# A nanobody against a bacterial plasmid stabilization protein

Target, a bacterial plasmid stabilization protein: MAGSIDLDWSDDALADLDRFAAFLQQQSPELAAIVAEEIIARAQLLSRHPKLGRPISTREEYRQIVMQVLGGTYVFQYRYDGNRIVMLRVFHGREAR

Starting nanobody, numbered sequentially along the chain: QVQLQESGGGLVQAGGSLRLSCAVSGIIFSEALMYWYRQAPGKQRELVAIIFGSRFTIYADSAKGRFTISRDNTKNTVYLQMDNLKPEDTAVYYCNAFLNGVRYWGQGTQVTVSS

Predicted starting complex, target first:
Amino acid sequence: MAGSIDLDWSDDALADLDRFAAFLQQQSPELAAIVAEEIIARAQLLSRHPKLGRPISTREEYRQIVMQVLGGTYVFQYRYDGNRIVMLRVFHGREAR
Amino acid sequence: QVQLQESGGGLVQAGGSLRLSCAVSGIIFSEALMYWYRQAPGKQRELVAIIFGSRFTIYADSAKGRFTISRDNTKNTVYLQMDNLKPEDTAVYYCNAFLNGVRYWGQGTQVTVSS
């Protein structure tokens, strides 16, 4: 119970990462790698702090947190059921709705 | 203790292929970002490819279209398939894992491409 909670990525969240990487790789694969690494590392903080995000709705297990990643703003949407975390979506700040 | 062990390097003629493997123990492999780097003599180490999860990949320009990174979570192993090899691909290839802010490096495996 103390320590890290298992954290998984949904197909949709992985597709969001693919979208970000595809955009950046055409300019700089090195930058794409750094941004992806930081996004993934920031998401991994949730395994130690699963309630860090705020509930999105009356279903408190669905949560959202906004984080800065290398000067950009990213919105992480996830589900925490008390046992594990599933990353659901990742949006850039201009995409966040 | 964490161990990363590369294998599959060797001598190959230009235009040939090699498949590198990196067996990983001591970390939660499925949660780690896995990398291949390479370093030629007298040059800085450079990124070759990254894989995370089942399908998220990034390739350096020098690798695109010729190299493929993949992983098998049942074997805790990451692979680099290298096709159409060129003499400029000659380097020591390193496996690297990143998890929870910590990097782990393998010992490297030599790839030598002759003309």
């Amino acid at each position: 119970m103390a320590g890290s909670i298992d954290l998984d990525w949904s197909d949709d969240a992985l597709a969001d990462l693919d979208r970000f990487a595809a955009f950046l790789q055409q300019q700089s694969p090195e930058l794409a790698a750094i941004v992806a690494e930081e996004i993934i590392a920031r998401a991994q903080l949730l395994s130690r702090h699963p309630k860090l995000g705020r509930p999105i709705s009356t279903r408190e297990e669905y949560r959202q947190i906004v984080m800065q990643v290398l000067g950009g703003t990213y919105v992480f949407q996830y589900r925490y059921d008390g046992n594990r975390i599933v990353m659901l979506r990742v949006f850039h700040g201009r995409e966040a709705r | 203790q964490v161990q990363l062990q590369e294998s599959g390097g060797g001598l190959v003629q230009a235009g040939g292929s090699l498949r590198l493997s990196c067996a990983v123990s001591g970390i939660i492999f499925s949660e780690a970002l896995m990398y291949w780097y390479r370093q030629a003599p007298g040059k800085q180490r450079e990124l070759v490819a990254i894989i995370f999860g089942s399908r998220f990949t990034i390739y350096a320009d020098s690798a695109k279209g010729r190299f493929t990174i993949s992983r098998d979570n049942t074997k805790n192993t990451v692979y680099l398939q290298m096709d159409n090899l060129k003499p400029e691909d000659t380097a020591v290839y390193y496996c690297n894992a990143f998890l929870n802010g910590v990097r782990y490096w393998g010992q490297g495996t030599q790839v030598t491409v002759s003309s």

All structures and outcomes here were computed, and none has been tested experimentally.

## Contacts across the three CDR loops

The first variant, Leu99→Ile in CDR3, left predicted affinity essentially unchanged from the starting design, which remained the incumbent, or best design so far. Leucine had only grazed the target's Gln44 and isoleucine made no lasting contact, so little was at stake.

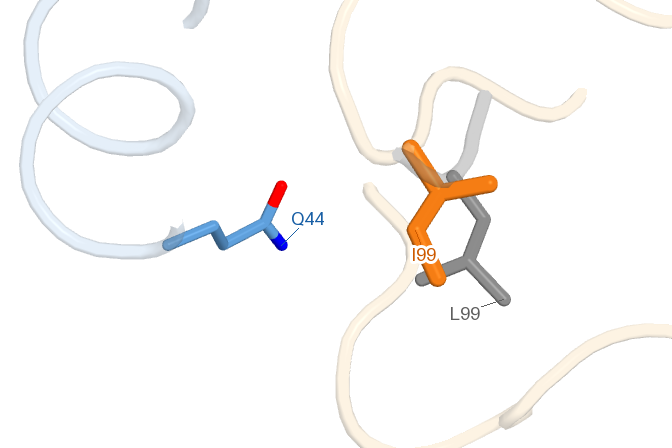
Leu99→Ile near target Gln44, with the old side chain gray, the new one orange and target residues blue. In every panel, a dashed line is a polar contact in that particular model; the text counts only contacts that most of the models share.

With Leu33→Asn in CDR1, predicted affinity decreased sharply. Leucine had rested against the target's Glu37 and Ile40, whereas the variant could not be placed reliably. Asparagine is similar in size but polar, which suggests that this spot needed a nonpolar surface.

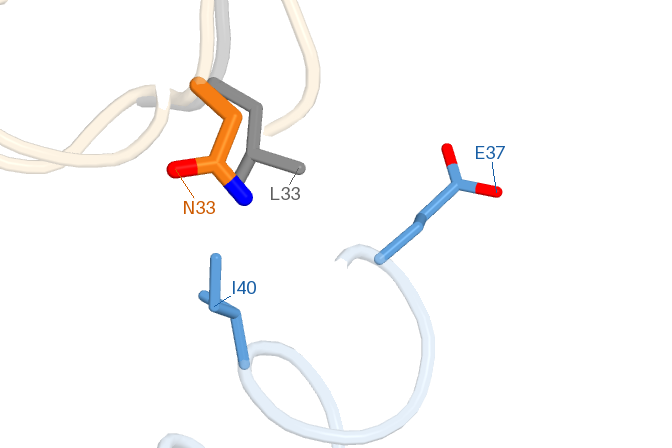
Leu33→Asn, overlaid on the incumbent's pose, with target Glu37 and Ile40.

Ser54→Leu in CDR2 decreased predicted affinity. Serine had just brushed the target's Leu14, and a second leucine might have packed there, but the modelled complex became uncertain. The loop may have needed a small residue, though the contacts could not establish this.

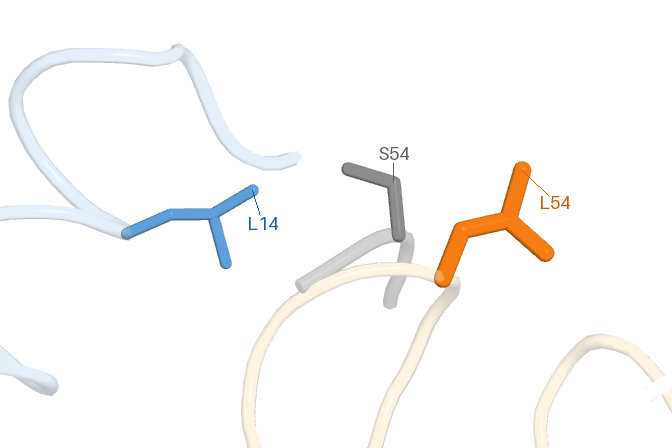
Ser54→Leu beside target Leu14.

Predicted affinity held steady with Ile28→Thr in CDR1. Neither side chain kept up any contact with the target, which probably explains why added polarity mattered so little. The incumbent kept its isoleucine.

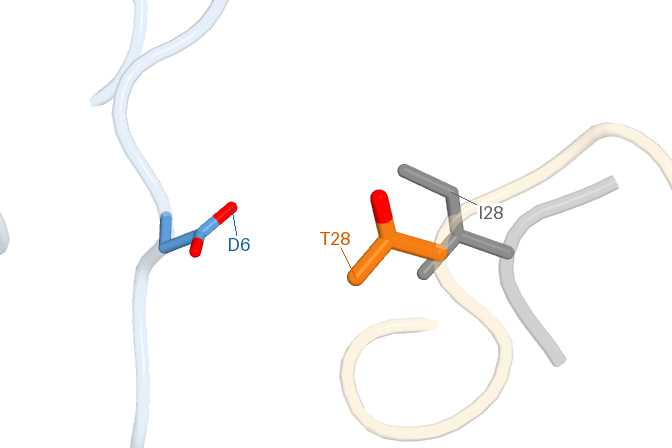
Ile28→Thr, shown with target Asp6.

## CDR2 along the target's helices

Ile58→Gln brought a decrease in predicted affinity. Isoleucine had nestled among the target's Ala21, Gln25, Ala32 and Ala33, but glutamine retained only Ala21. Alanines offer a shallow nonpolar surface, which a branched hydrocarbon probably covered better than a flexible chain ending in an amide.

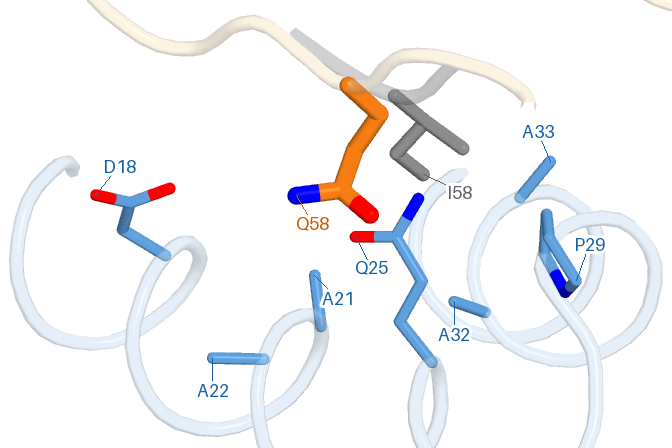
Ile58→Gln among target Ala21, Gln25, Ala32 and Ala33.

Arg55→His made no appreciable difference to predicted affinity. Histidine lay against the target's Leu14, which arginine had hardly reached, and the binder's Phe98 picked up a contact with target Ala41. The extra packing brought no net benefit, so Arg55 stayed.

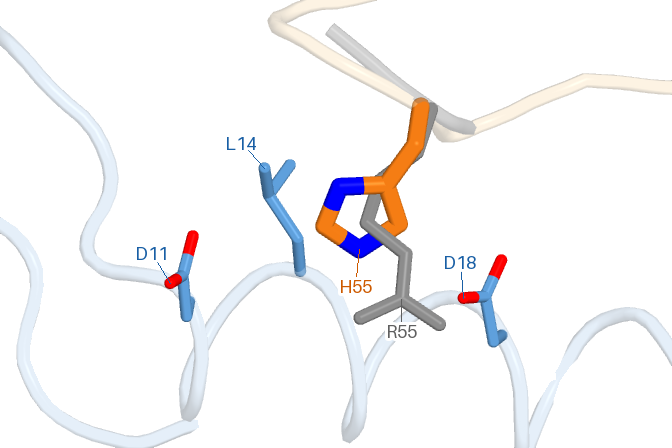
Arg55→His near target Asp11, Leu14 and Asp18.

## CDR3 near the target's N-terminus

Predicted affinity increased with Asn100→Arg, and this variant became the incumbent. Asparagine had only skimmed the target's Gln44. Arginine packed against that residue, made a hydrogen bond to it involving the backbone, and formed another with target Ser4. Its length and hydrogen-bonding tip probably let it connect with polar groups beyond asparagine's reach.

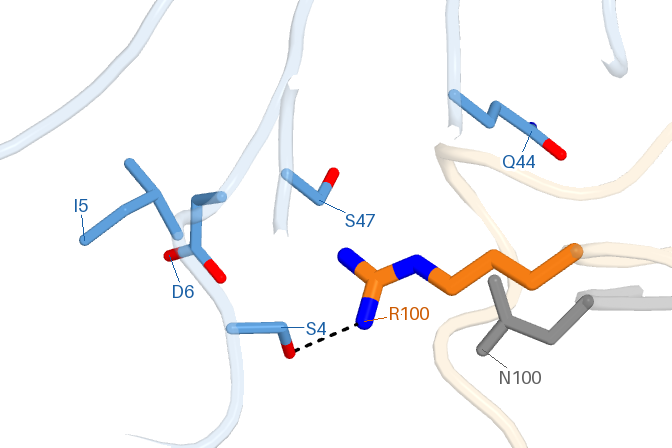
Asn100→Arg with target Ser4, Gln44 and their neighbors.

## CDR2 and CDR1 on the nonpolar surface

Ser54→Glu, made on the new Arg100 incumbent, decreased predicted affinity. Serine had lightly touched the target's Asp11 and Leu14, while glutamate held on to neither. Repulsion from Asp11 may have contributed, but uncharged leucine had also been unfavorable, so a preference for a small residue would better explain both variants.

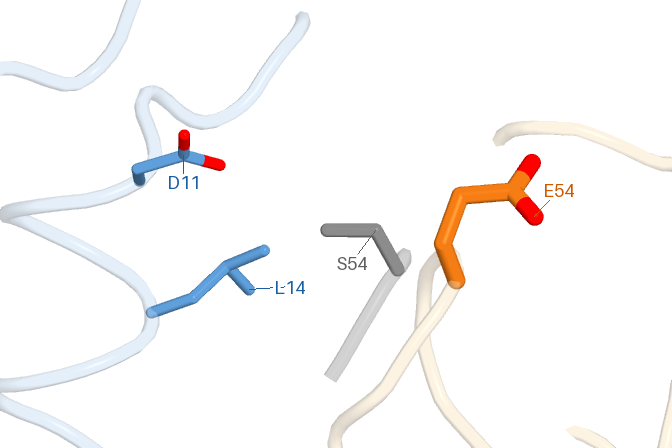
Ser54→Glu near target Asp11 and Leu14.

A large decrease in predicted affinity followed Phe56→Pro. The phenyl ring had spread across the target's Leu17, Asp18, Ala21 and Ala36, and the proline variant had no dependable binding arrangement. Proline both removes that broad surface and constrains the backbone, and either effect could have been responsible.

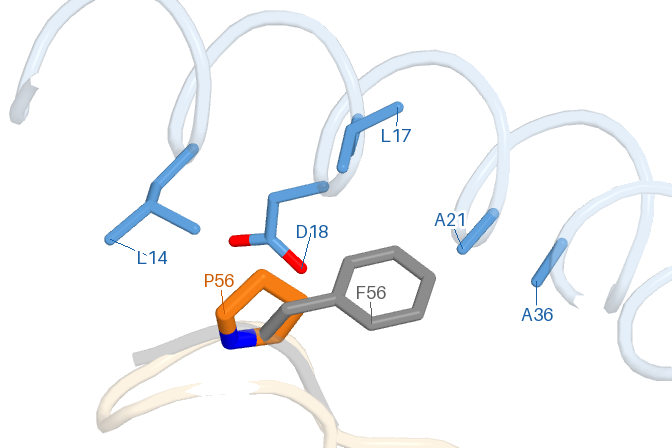
Phe56→Pro with target Leu14, Leu17, Asp18, Ala21 and Ala36.

Leu33→Ser decreased predicted affinity steeply. As with asparagine, leucine's packing against the target's Glu37 and Ile40 gave way to a complex too uncertain to interpret. Polar replacements of different sizes had now fared alike, strengthening the inference that hydrophobic contact mattered here.

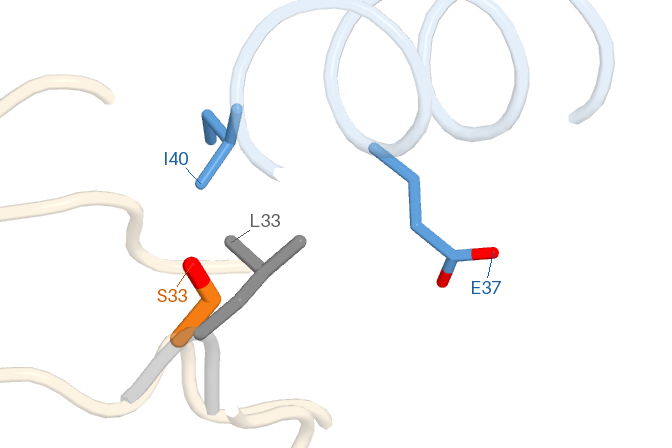
Leu33→Ser, superimposed on the incumbent's pose, with target Glu37 and Ile40.

For Phe52→Leu in CDR2, predicted affinity decreased greatly. Phenylalanine had contacted the target's Trp9, Leu14, Leu17 and Ile40. Leucine kept all but Leu17, and the binder's Tyr35 gained packing on target Glu37. So modest a change in contacts did not fully explain the loss, but a broad, flat ring probably filled this hydrophobic patch better than leucine could.

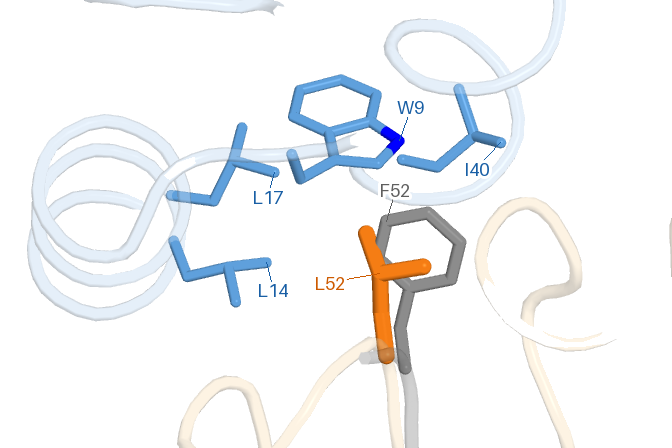
Phe52→Leu against target Trp9, Leu14, Leu17 and Ile40.

## CDR1 and CDR3 around target Leu7, Glu37 and Gln44

Glu31→Ser in CDR1 decreased predicted affinity. Glutamate had sat near the target's similarly charged Asp6 and Asp8, but it had also packed against target Leu7 and hydrogen-bonded to its backbone. Serine preserved only a backbone hydrogen bond with target Gln44. Elsewhere, the binder's Phe52 and Arg100 lost packing on target Leu17 and Gln44, respectively, while its Tyr35 gained packing on Glu37. The losses apparently outweighed any relief from charge repulsion.

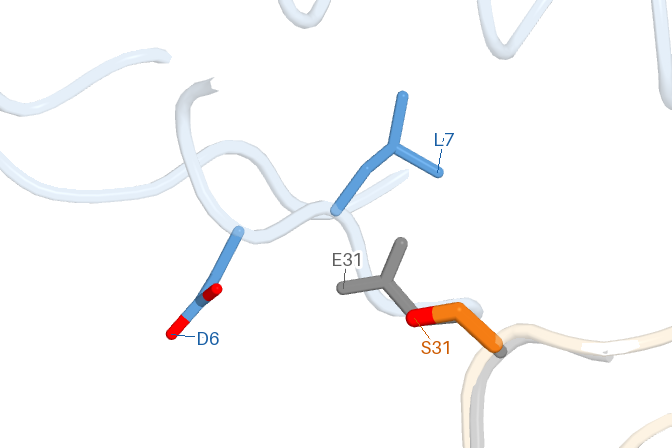
Glu31→Ser beside target Asp6 and Leu7.

Predicted affinity decreased with Leu99→Phe. The ring found no stable contact to replace leucine's faint one with target Gln44. The binder's Tyr35 gained packing on target Glu37, but its Arg100 stopped packing on Gln44. Since isoleucine had been tolerated, the bulkier ring may have disturbed the neighboring arginine.

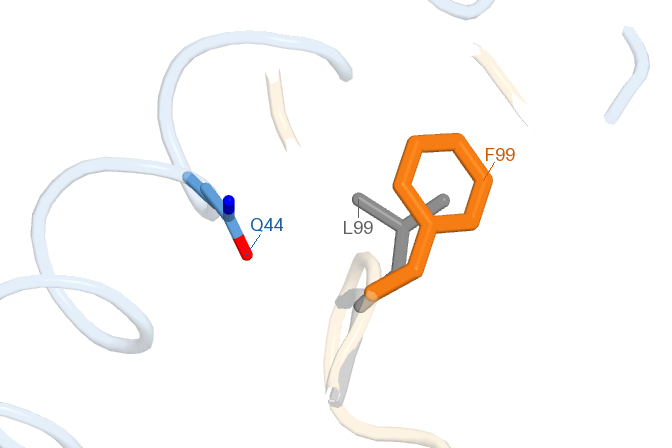
Leu99→Phe near target Gln44.

Phe98→Val in CDR3 increased predicted affinity and was carried forward with Arg100 as the new incumbent. Phenylalanine had contacted the target's Glu37 and Ala41, and valine kept only Glu37, so the contacts did not account for the gain. A compact side chain may simply have let the loop settle more comfortably.

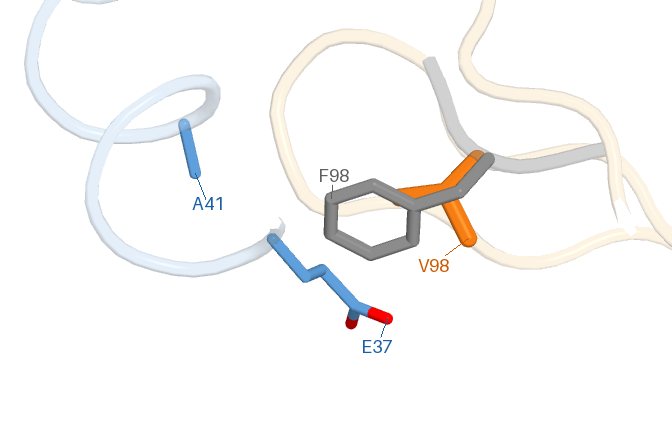
Phe98→Val with target Glu37 and Ala41.

Glu31→Tyr produced a large decrease in predicted affinity. Tyrosine packed on the target's Asp6 and kept the backbone hydrogen bond with Gln44, but glutamate's bond to the target's Leu7 backbone disappeared, as did binder Arg100's packing on Gln44. Serine had lost those same interactions, suggesting that glutamate helped organize this edge of the interface.

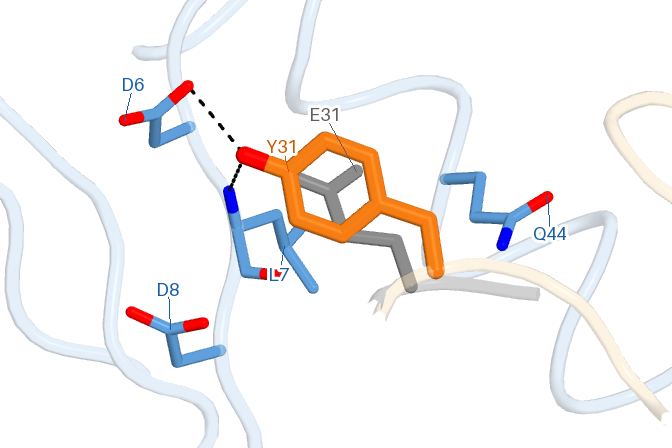
Glu31→Tyr among target Asp6, Leu7, Asp8 and Gln44.

Tyr35→His left predicted affinity about level, and the incumbent stood. Tyrosine's hydrogen bond to the target's Glu37 gave way to a glancing contact from histidine. That bond seemed dispensable, perhaps because the binder's Arg103 also engaged Glu37 through a salt bridge.

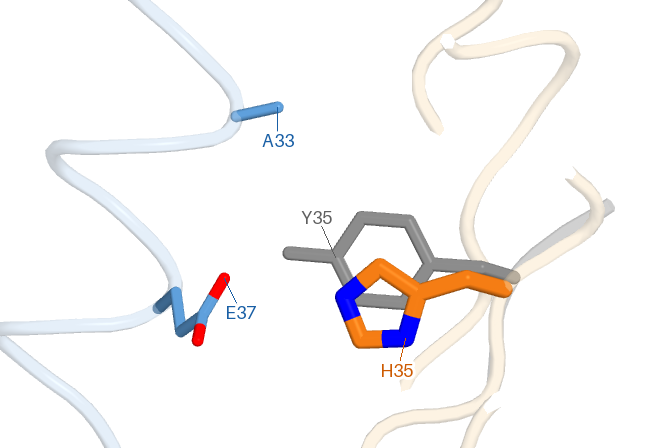
Tyr35→His near target Ala33 and Glu37.

## CDR2 beside target Trp9

With Phe52→Arg, predicted affinity decreased drastically. The ring's packing on the target's Trp9, Leu14, Leu17 and Ile40 was replaced by no trustworthy arrangement at all. A charge is costly to bury among such residues, and arginine, like leucine, lacked the aromatic shape this patch appeared to prefer.

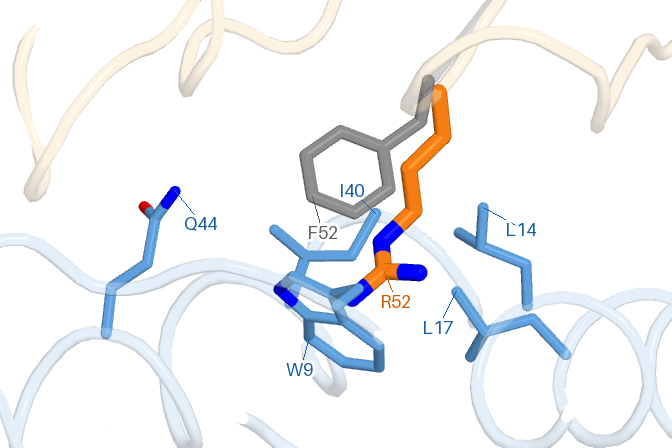
Phe52→Arg, overlaid on the incumbent's pose, with target Trp9, Leu14, Leu17, Ile40 and Gln44.

## The whole interface

The best design overall carried Phe98→Val + Asn100→Arg. Its predicted affinity was far higher than that of the starting nanobody, and its interface was modelled with confidence.

Final nanobody: QVQLQESGGGLVQAGGSLRLSCAVSGIIFSEALMYWYRQAPGKQRELVAIIFGSRFTIYADSAKGRFTISRDNTKNTVYLQMDNLKPEDTAVYYCNAVLRGVRYWGQGTQVTVSS

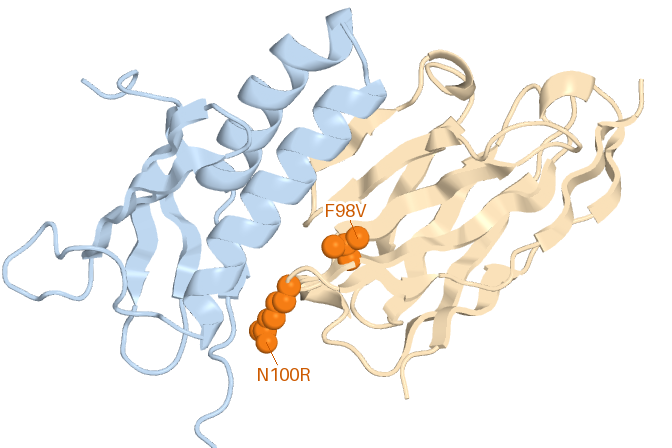
The final complex, with the target pale blue, the binder pale orange and the mutated side chains as orange spheres.

Taken together, the predictions favored a binder that covered the target's nonpolar surface closely. That meant aromatic rings at binder positions 52 and 56, the first against target Trp9, Leu14, Leu17 and Ile40 and the second across Leu17, Asp18, Ala21 and Ala36, although only proline was tried at 56. It also meant aliphatic side chains, with binder Leu33 on target Glu37 and Ile40, and binder Ile58 on the alanine-rich patch.

Around that core, the predictions favored polar side chains long enough to find a partner: binder Glu31 for the target's Leu7 backbone, despite nearby acidic residues, and binder Arg100 for target Ser4 and Gln44. The binder's Arg55 and Arg103 formed salt bridges with target Asp18 and Glu37 in the final model, but histidine had served equally well at 55, and 103 was never varied. Compact residues were preferred at binder positions 54 and 98, while 28 and 35 tolerated the replacements tried.

The changes to avoid, by these predictions, were polar or charged residues at binder positions 33, 52 and 58, leucine at 52, proline at 56, extra bulk at 54 or 99, and giving up Glu31 merely to relieve an apparent charge conflict.